The target was a STAS domain-containing protein from Endozoicomonas.

Target sequence: MSLERLEPGHYTLRGIVTFDNAAVVEQTGRELLLNELTAGQPQIRISLKELHQGDSATLSVCLSWLRLSGNFDTIFCFSDIPVELQALAKVCGIDNLLEASSCPVS

Starting nanobody, numbered sequentially along the chain: DVQLVESGGGLVQPGGSLRLSCAASGFTGIVLLDGWFRQAPGKEREFIGAIIIRNGDTFYAVSEKGRFTISRDNSKNTLYLQMNSLRPEDTAVYYCAAVEEDYTTGELYLYWGQGTLVTVSS

Computed backbone of the complex, before any changes:
Amino acid sequence: MSLERLEPGHYTLRGIVTFDNAAVVEQTGRELLLNELTAGQPQIRISLKELHQGDSATLSVCLSWLRLSGNFDTIFCFSDIPVELQALAKVCGIDNLLEASSCPVS
Amino acid sequence: DVQLVESGGGLVQPGGSLRLSCAASGFTGIVLLDGWFRQAPGKEREFIGAIIIRNGDTFYAVSEKGRFTISRDNSKNTLYLQMNSLRPEDTAVYYCAAVEEDYTTGELYLYWGQGTLVTVSS
């Protein structure tokens, strides 16, 4: 269960984020992302294609990384957002924030 | 037309239990999840929890997880909320809600029921 770098600026989040593991997943991913953010990476893209949706902890972790990226001039976005995660964001009232963080299509 | 109809509300004593039902009909797209909210007089609507229809995973607001249980009977397209150890502060109108994905646009739409009143008083 972790954020994995596929290549510079391109990551995937695999497995299940739960309340029990969310802090570790967030901290480990934060350290990995921070290395590239401080090196001036122009874009960071995180794919959620392989993420199994667990609970609101997933949204919390993603929002924490989005907030971290705001301290840098890096374009930070999520791709392949599961439709169930989008639906959960909608009932939680944060769907506009999640949509705004979506990677551009193309 | 999409309809979400809550039932099972009523008057209950503190410490008691109540089970709410939400019968859903009229969707033309895929219903991705449904869930429960409540609104006490003079307060904003509060999320209780939701269930993902495809796999049965549940999500709860942290404050309610220990006393409330969400379940679903997919064959009846009916959502349930089991409420235990009820307190006077649980008095509210309880709403079910559902998110539908539109087949043609892929857009998500949030629908609400009309609500059922739960009163917890001694």

Nothing was measured in a lab, so every structure and outcome here is a computational prediction.

## Design 1: L32W, I52Q

With L32W and I52Q, the predicted interface was less stable than that of the starting nanobody, which remained the template, the best design so far. Binder L32 in CDR1 had rested against target V83 and A87, and binder I52 in CDR2 against target E84. The variant could not be placed reliably. Tryptophan may have been too bulky, or glutamine too polar.

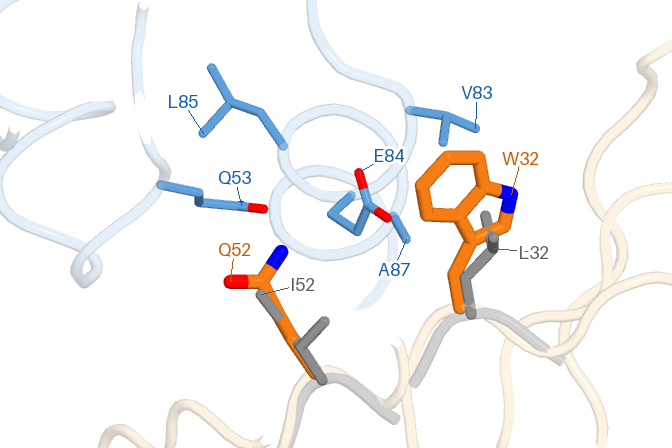
I52Q and L32W laid onto the earlier pose near target V83, E84 and A87, with old side chains gray, new ones orange and target residues blue. Only one of the repeated predictions is pictured each time, with dashes for its possible hydrogen bonds; the text follows the consensus of the predictions, so the two can differ.

## Design 2: R54D, F59W

The predicted effect of R54D and F59W was a reduction in binding. In the template's CDR2, R54 formed a salt bridge with target E84, while F59 lay against target D55 and L88. Aspartate would face E84 with a like charge, and tryptophan would need more room than phenylalanine. No dependable pose emerged to check either explanation.

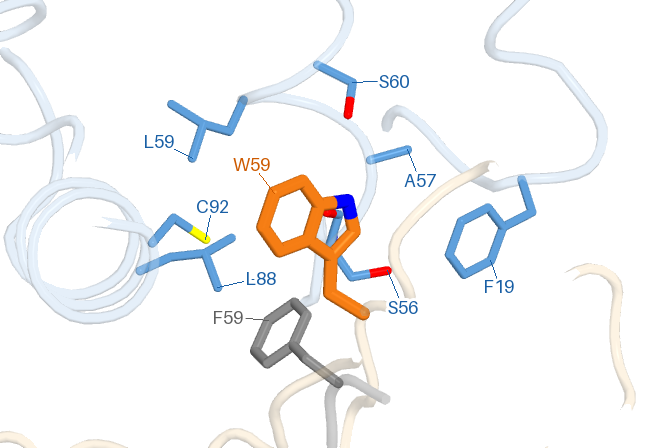
F59W with target F19, S56, L88 and C92.

## Design 3: R54P, T58S

The variant carrying R54P and T58S showed a loss in predicted affinity, and its placement was uncertain. Binder T58 had made no consistent target contact, so suspicion fell on the proline, which cannot form a salt bridge with target E84 and could also have distorted CDR2.

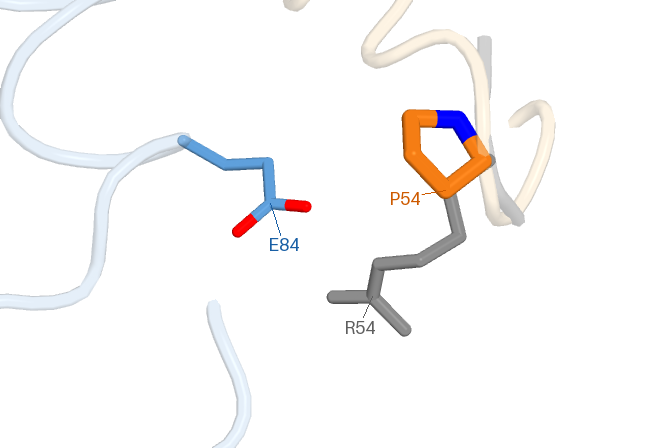
R54P laid onto the earlier pose beside target E84.

## Design 4: I53V, R54I, T104E

After I53V, R54I and T104E, the modelled interface was less stable. Neither I53 in CDR2 nor T104 in CDR3 had steadily engaged the target, whereas R54I removed the charge that paired with target E84. That was the simplest explanation, though the new contacts were too uncertain to read.

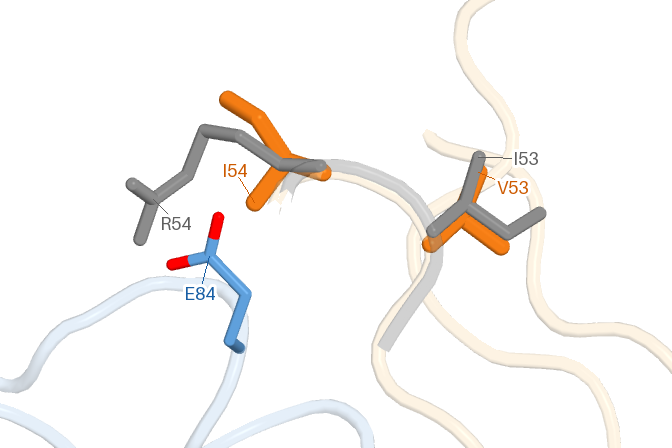
R54I and I53V overlaid on the earlier pose, with target E84.

## Design 5: R54Y, L108F, L110T

Judged against the template, R54Y, L108F and L110T reduced predicted binding. In CDR3, L108 had sat against target Q86, A87 and K90, and L110 against target K90. The edits changed the shape and polarity of that patch while also giving up the salt bridge to target E84. With no trustworthy pose, the loss could not be traced to any one of them.

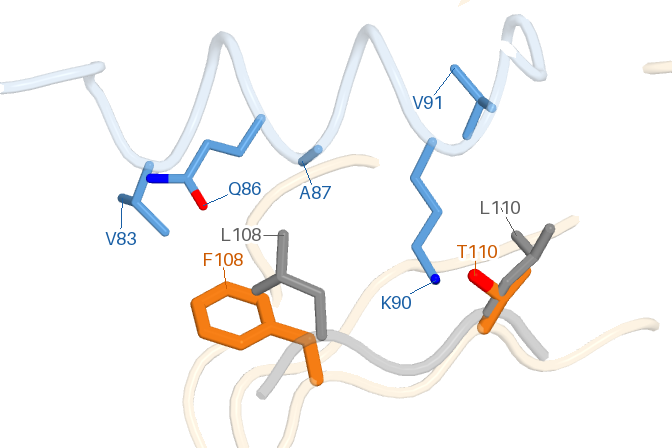
L108F and L110T laid onto the earlier pose near target Q86, A87 and K90.

## Design 6: L32I, I52F

The L32I and I52F variant gained predicted affinity and became the new template. Binder I32 kept leucine's contacts with target V83 and A87 and added E84. Binder F52 still met target E84, but also reached Q53 and L88. Nearby, the binder's unchanged N55 gained a hydrogen bond to target Q53.

Both edits kept a hydrophobic side chain and altered its shape. Isoleucine branches closer to the backbone than leucine, and a phenyl ring offers a broad, flat face. Together they probably fitted the target's surface more closely.

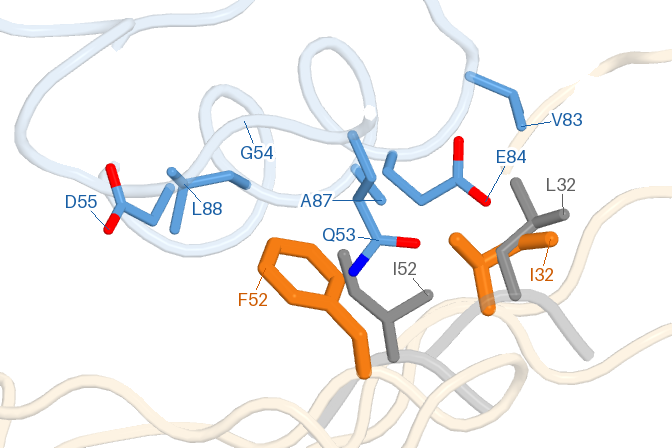
I52F and L32I among target Q53, V83, E84, A87 and L88.

## Design 7: R54G, L110F

The interface after R54G and L110F was predicted to be much less stable than the new template's. Glycine left no side chain to pair with target E84 and may have loosened CDR2. Phenylalanine added bulk where binder L110 had met target K90, but the complex was too poorly defined to show whether the ring fitted.

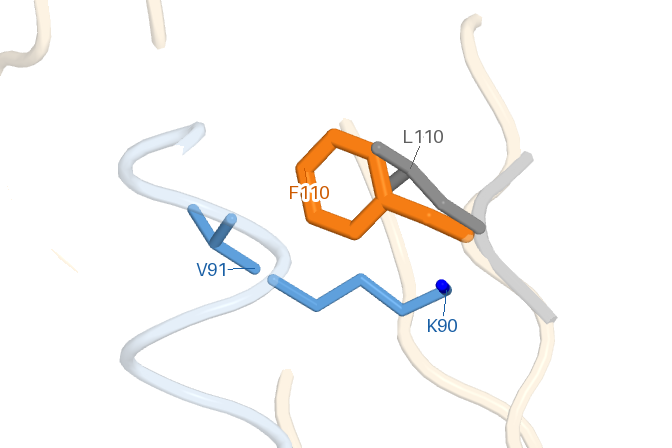
L110F overlaid on the earlier pose beside target K90 and V91.

## Design 8: F52Y, R54S, N55D

The computed effect of F52Y, R54S and N55D was a large reduction in binding, and no reliable pose was found. Tyrosine added a hydroxyl to a ring that had touched target Q53, E84 and L88. Serine gave up the salt bridge, and aspartate lacked the amide with which binder N55 may have bonded to target Q53. CDR2 also became more negative, probably a poor match for target E84 and D55.

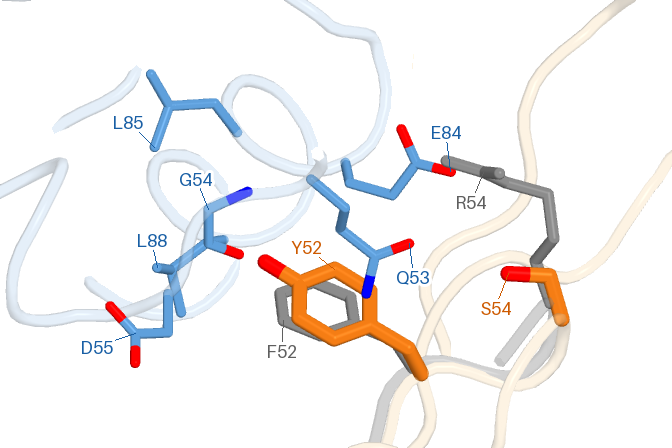
F52Y and R54S laid onto the earlier pose near target Q53, E84 and L88.

## Design 9: F52L, R54S

Combining F52L with R54S brought a large loss in predicted affinity and left the binder's position unresolved. Leucine is hydrophobic, but may not have spanned target Q53, E84 and L88 as the ring did. Serine was again short and uncharged where arginine had paired with target E84, so leucine's own effect stayed unknown.

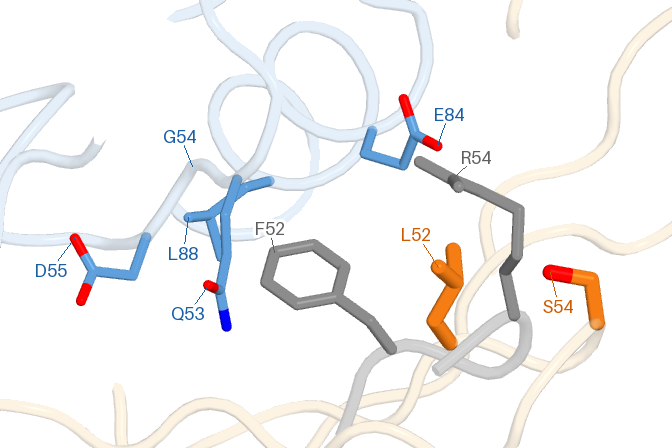
F52L and R54S with target Q53, E84 and L88.

## Design 10: L33W, R54K, F59W

With L33W, R54K and F59W, the modelled interface was far less stable. Binder L33 had nestled against target A87, L88 and V91, and binder F59 against target S56 and L88, so two tryptophans may have crowded the same helix. Lysine kept the charge facing target E84, but is shorter than arginine and lacks its forked hydrogen-bonding tip. The pose was too doubtful to distinguish these possibilities.

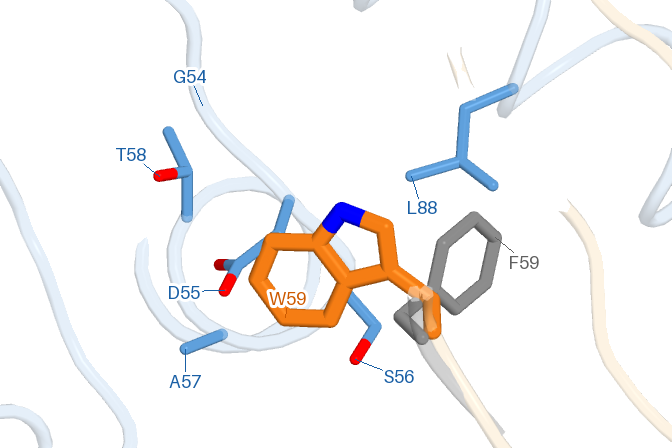
F59W overlaid on the earlier pose near target D55, S56 and L88.

## Design 11: R54K, Y109N, L110Y

Against the template, R54K, Y109N and L110Y sharply reduced predicted binding. Binder Y109 had only grazed target K90, while binder L110 made fuller contact with it. Their replacements could not be located with confidence. This further loss with lysine hinted that charge alone might not replace arginine opposite target E84, although the CDR3 edits could also have been responsible.

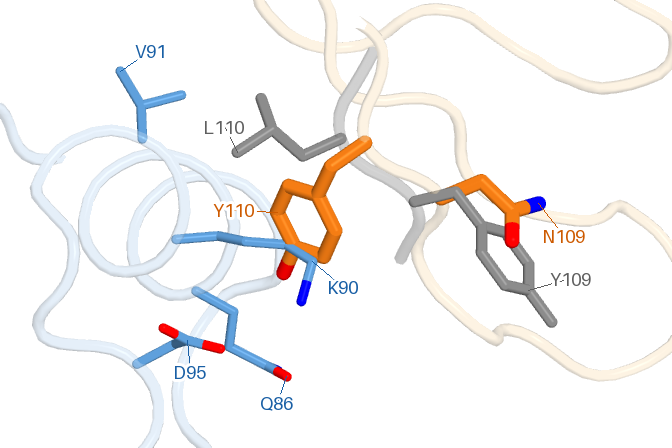
L110Y and Y109N laid onto the earlier pose near target Q86, K90 and V91.

## Design 12: R54G, D57H, T104V

The variant with R54G, D57H and T104V lost a great deal of predicted affinity and had no well-defined pose. Binder D57 had only brushed target Q53, and binder T104 had no lasting contact. The salt bridge to target E84 was the only substantial interaction directly removed, making glycine the likeliest cause.

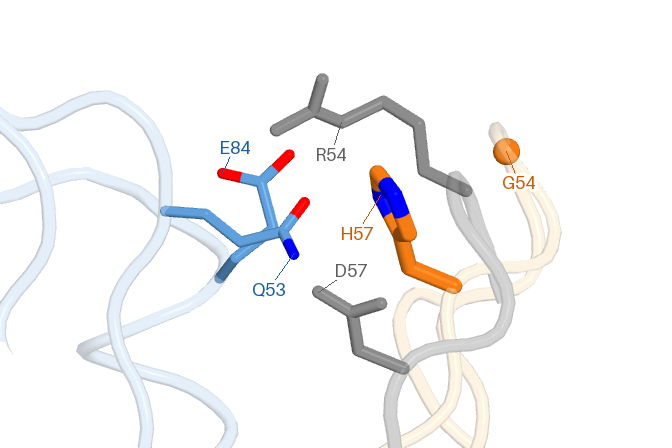
R54G and D57H with target Q53 and E84.

## Design 13: I32R, D57E, L108I

After I32R, D57E and L108I, the predicted interface was much less stable. Its geometry was uncertain even with binder R54 retained. Binder I32 had fitted against target V83, E84 and A87, a partly nonpolar spot that may not suit a long, charged arginine. L108I moved a branch point beside target Q86, A87 and K90, and D57E lengthened an acidic side chain near target Q53. Any of these could have contributed.

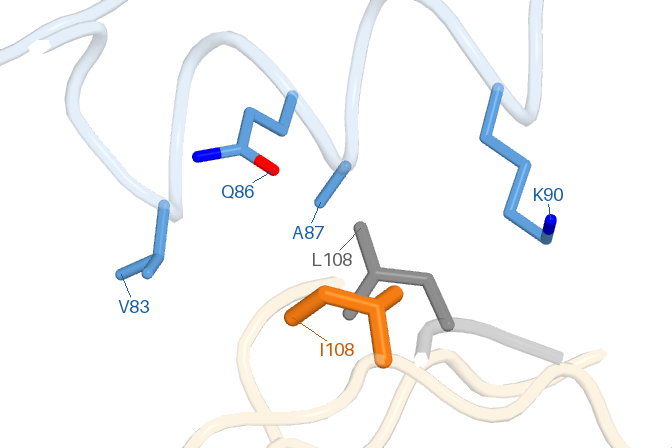
L108I with target V83, Q86, A87 and K90.

## Design 14: I32V, N55D

The effect of I32V and N55D was a reduction in predicted binding, without a dependable pose. Valine is one carbon smaller than isoleucine and may have covered target V83, E84 and A87 less fully. N55D turned the neutral hydrogen-bond partner of target Q53 into an acid near an already acidic surface. Even these conservative-looking edits were not tolerated as a pair.

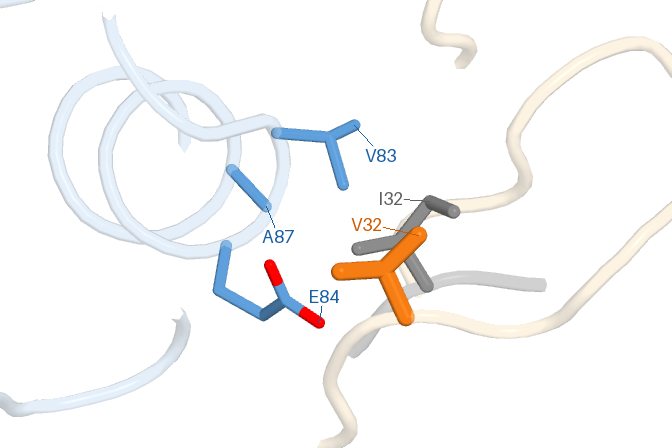
I32V beside target V83, E84 and A87.

## Design 15: D57Y, E101R, L108F

The D57Y, E101R and L108F variant made a large gain in predicted affinity and became the template. Where binder D57 had skimmed target Q53, Y57 lay against target Q53 and D55 and hydrogen-bonded to the latter. Binder R101 settled against target V83, which glutamate had hardly reached. Binder F108 kept leucine's contacts with target Q86, A87 and K90 and added V83.

Elsewhere, binder L110 and W112 gained contact with target V91, while binder F52 lost contact with target L88. Broader coverage and the removal of two negative charges may both have helped. L108F had also appeared in design 5, suggesting that the loss there depended on its companion edits or the older template.

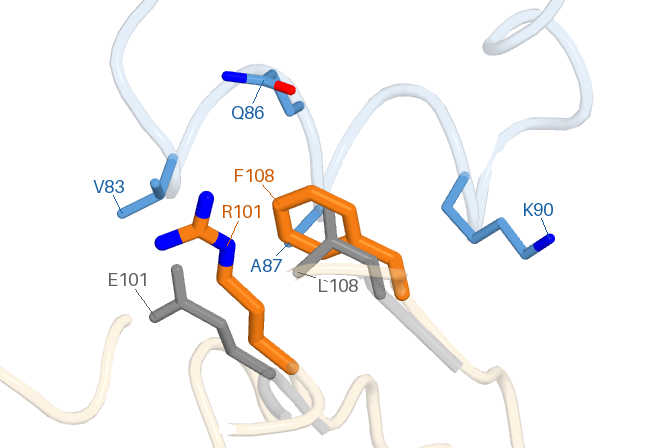
L108F and E101R with target V83, Q86, A87 and K90.

## Design 16: I30P, L110V

With I30P and L110V, the modelled interface was more stable, and both edits joined the template. Binder position 30 had no steady target contact before or after, and binder V110 touched target K90 and V91 just as leucine had. Target V91 gained a contact with binder V99 and lost one with binder L33. These contacts did not clearly explain the gain, though proline may have stiffened CDR1 in a useful shape.

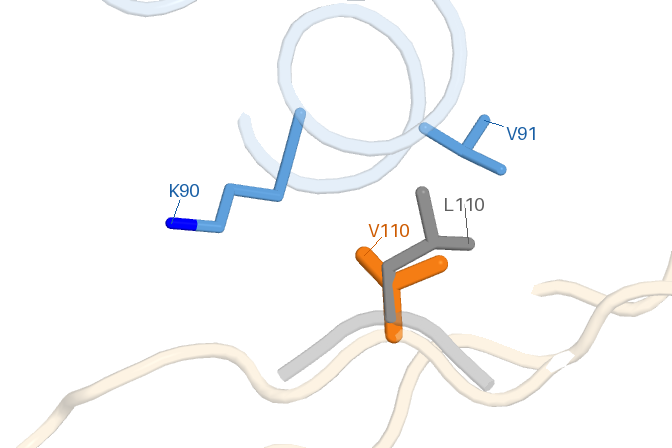
L110V beside target K90 and V91.

## Design 17: R54W, F59L

Relative to that template, R54W and F59L greatly reduced predicted binding, and the binder could not be positioned reliably. Tryptophan offered size but no charge for target E84. Binder F59 had covered target D55, S56 and L88, a spread that the smaller leucine may have been unable to match.

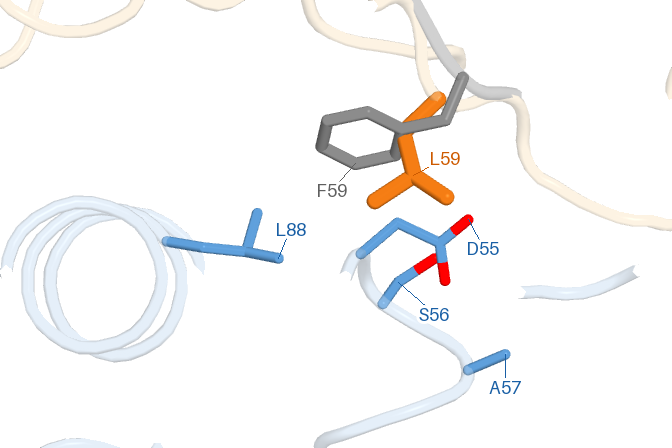
F59L laid onto the earlier pose near target D55, S56 and L88.

## Design 18: F52Y, N55D, V110A

The variant carrying F52Y, N55D and V110A showed a large loss in predicted affinity, and its pose shifted. Binder F52 had touched target E84, but Y52 met target R67 instead. Binder position 55 lost its hydrogen bond to target Q53 and found no steady partner. Binder A110 only grazed target V91, where valine had engaged both K90 and V91. Weakening CDR2 and CDR3 contacts together may have let the nanobody slip.

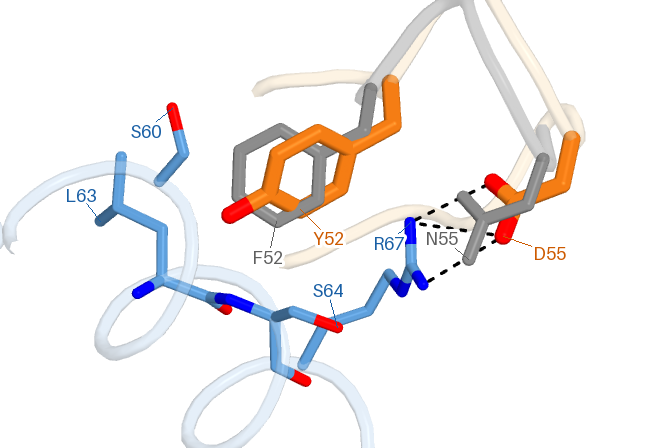
F52Y and N55D, with the old binder laid onto the new pose, near target S60, L63, S64 and R67.

## Design 19: R54W, R101K

After R54W and R101K, the computed interface was far less stable, with no clear pose. Tryptophan again removed the charge opposite target E84, and lysine replaced the arginine lying against target V83. The missing salt bridge seemed the likelier cause, given the other losses involving binder position 54.

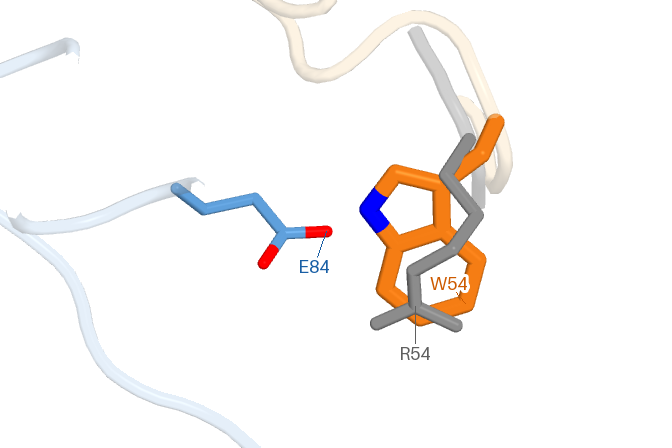
R54W overlaid on the earlier pose beside target E84.

## The best design

Design 16 was the best overall, with far stronger predicted binding than the start. It carried I30P, L32I, I52F, D57Y, E101R, L108F and L110V, and its interface was modelled with confidence.

Final sequence: DVQLVESGGGLVQPGGSLRLSCAASGFTGPVILDGWFRQAPGKEREFIGAIFIRNGYTFYAVSEKGRFTISRDNSKNTLYLQMNSLRPEDTAVYYCAAVERDYTTGEFYVYWGQGTLVTVSS

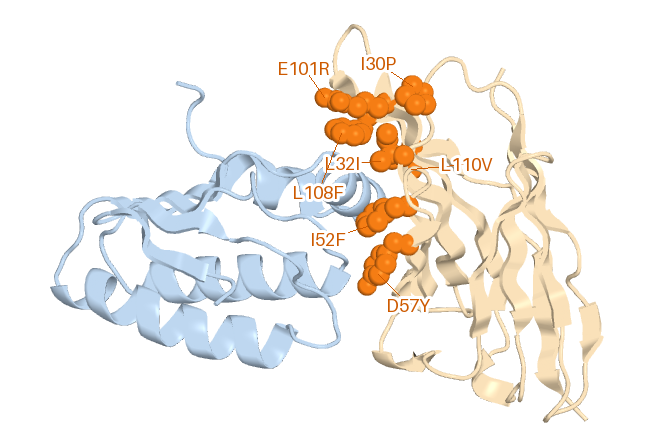
The whole final complex, with the target pale blue, the binder pale orange and side chains that differ from the start as orange spheres.

## What this target wants

The predictions favor hydrophobic cover for the target's helical stretch from V83 to C92. In the best design, the binder's aliphatic I32, L33, V99 and V110 shared that job with aromatic F52 and F108, helped by framework residues F37, F47 and W112. Binder R101 added a long side chain against target V83.

They also favor specific polar partners in CDR2: arginine at 54 for target E84, asparagine at 55 for target Q53, and tyrosine at 57 for target D55. Beside these, phenylalanine at 59 links target D55 and S56 with L88. Every design that replaced binder R54 fared worse, even with lysine, which makes it the most prudent residue to keep.

The predictions argue against acids at binder positions 54 and 55, tryptophan at 32, 33 or 59, arginine at 32, and glutamine or tyrosine at 52. Because edits always came in groups, each preference is an inference. Taken together, they favor keeping the salt bridge and hydrogen bonds while adjusting the shape of the hydrophobic side chains around them.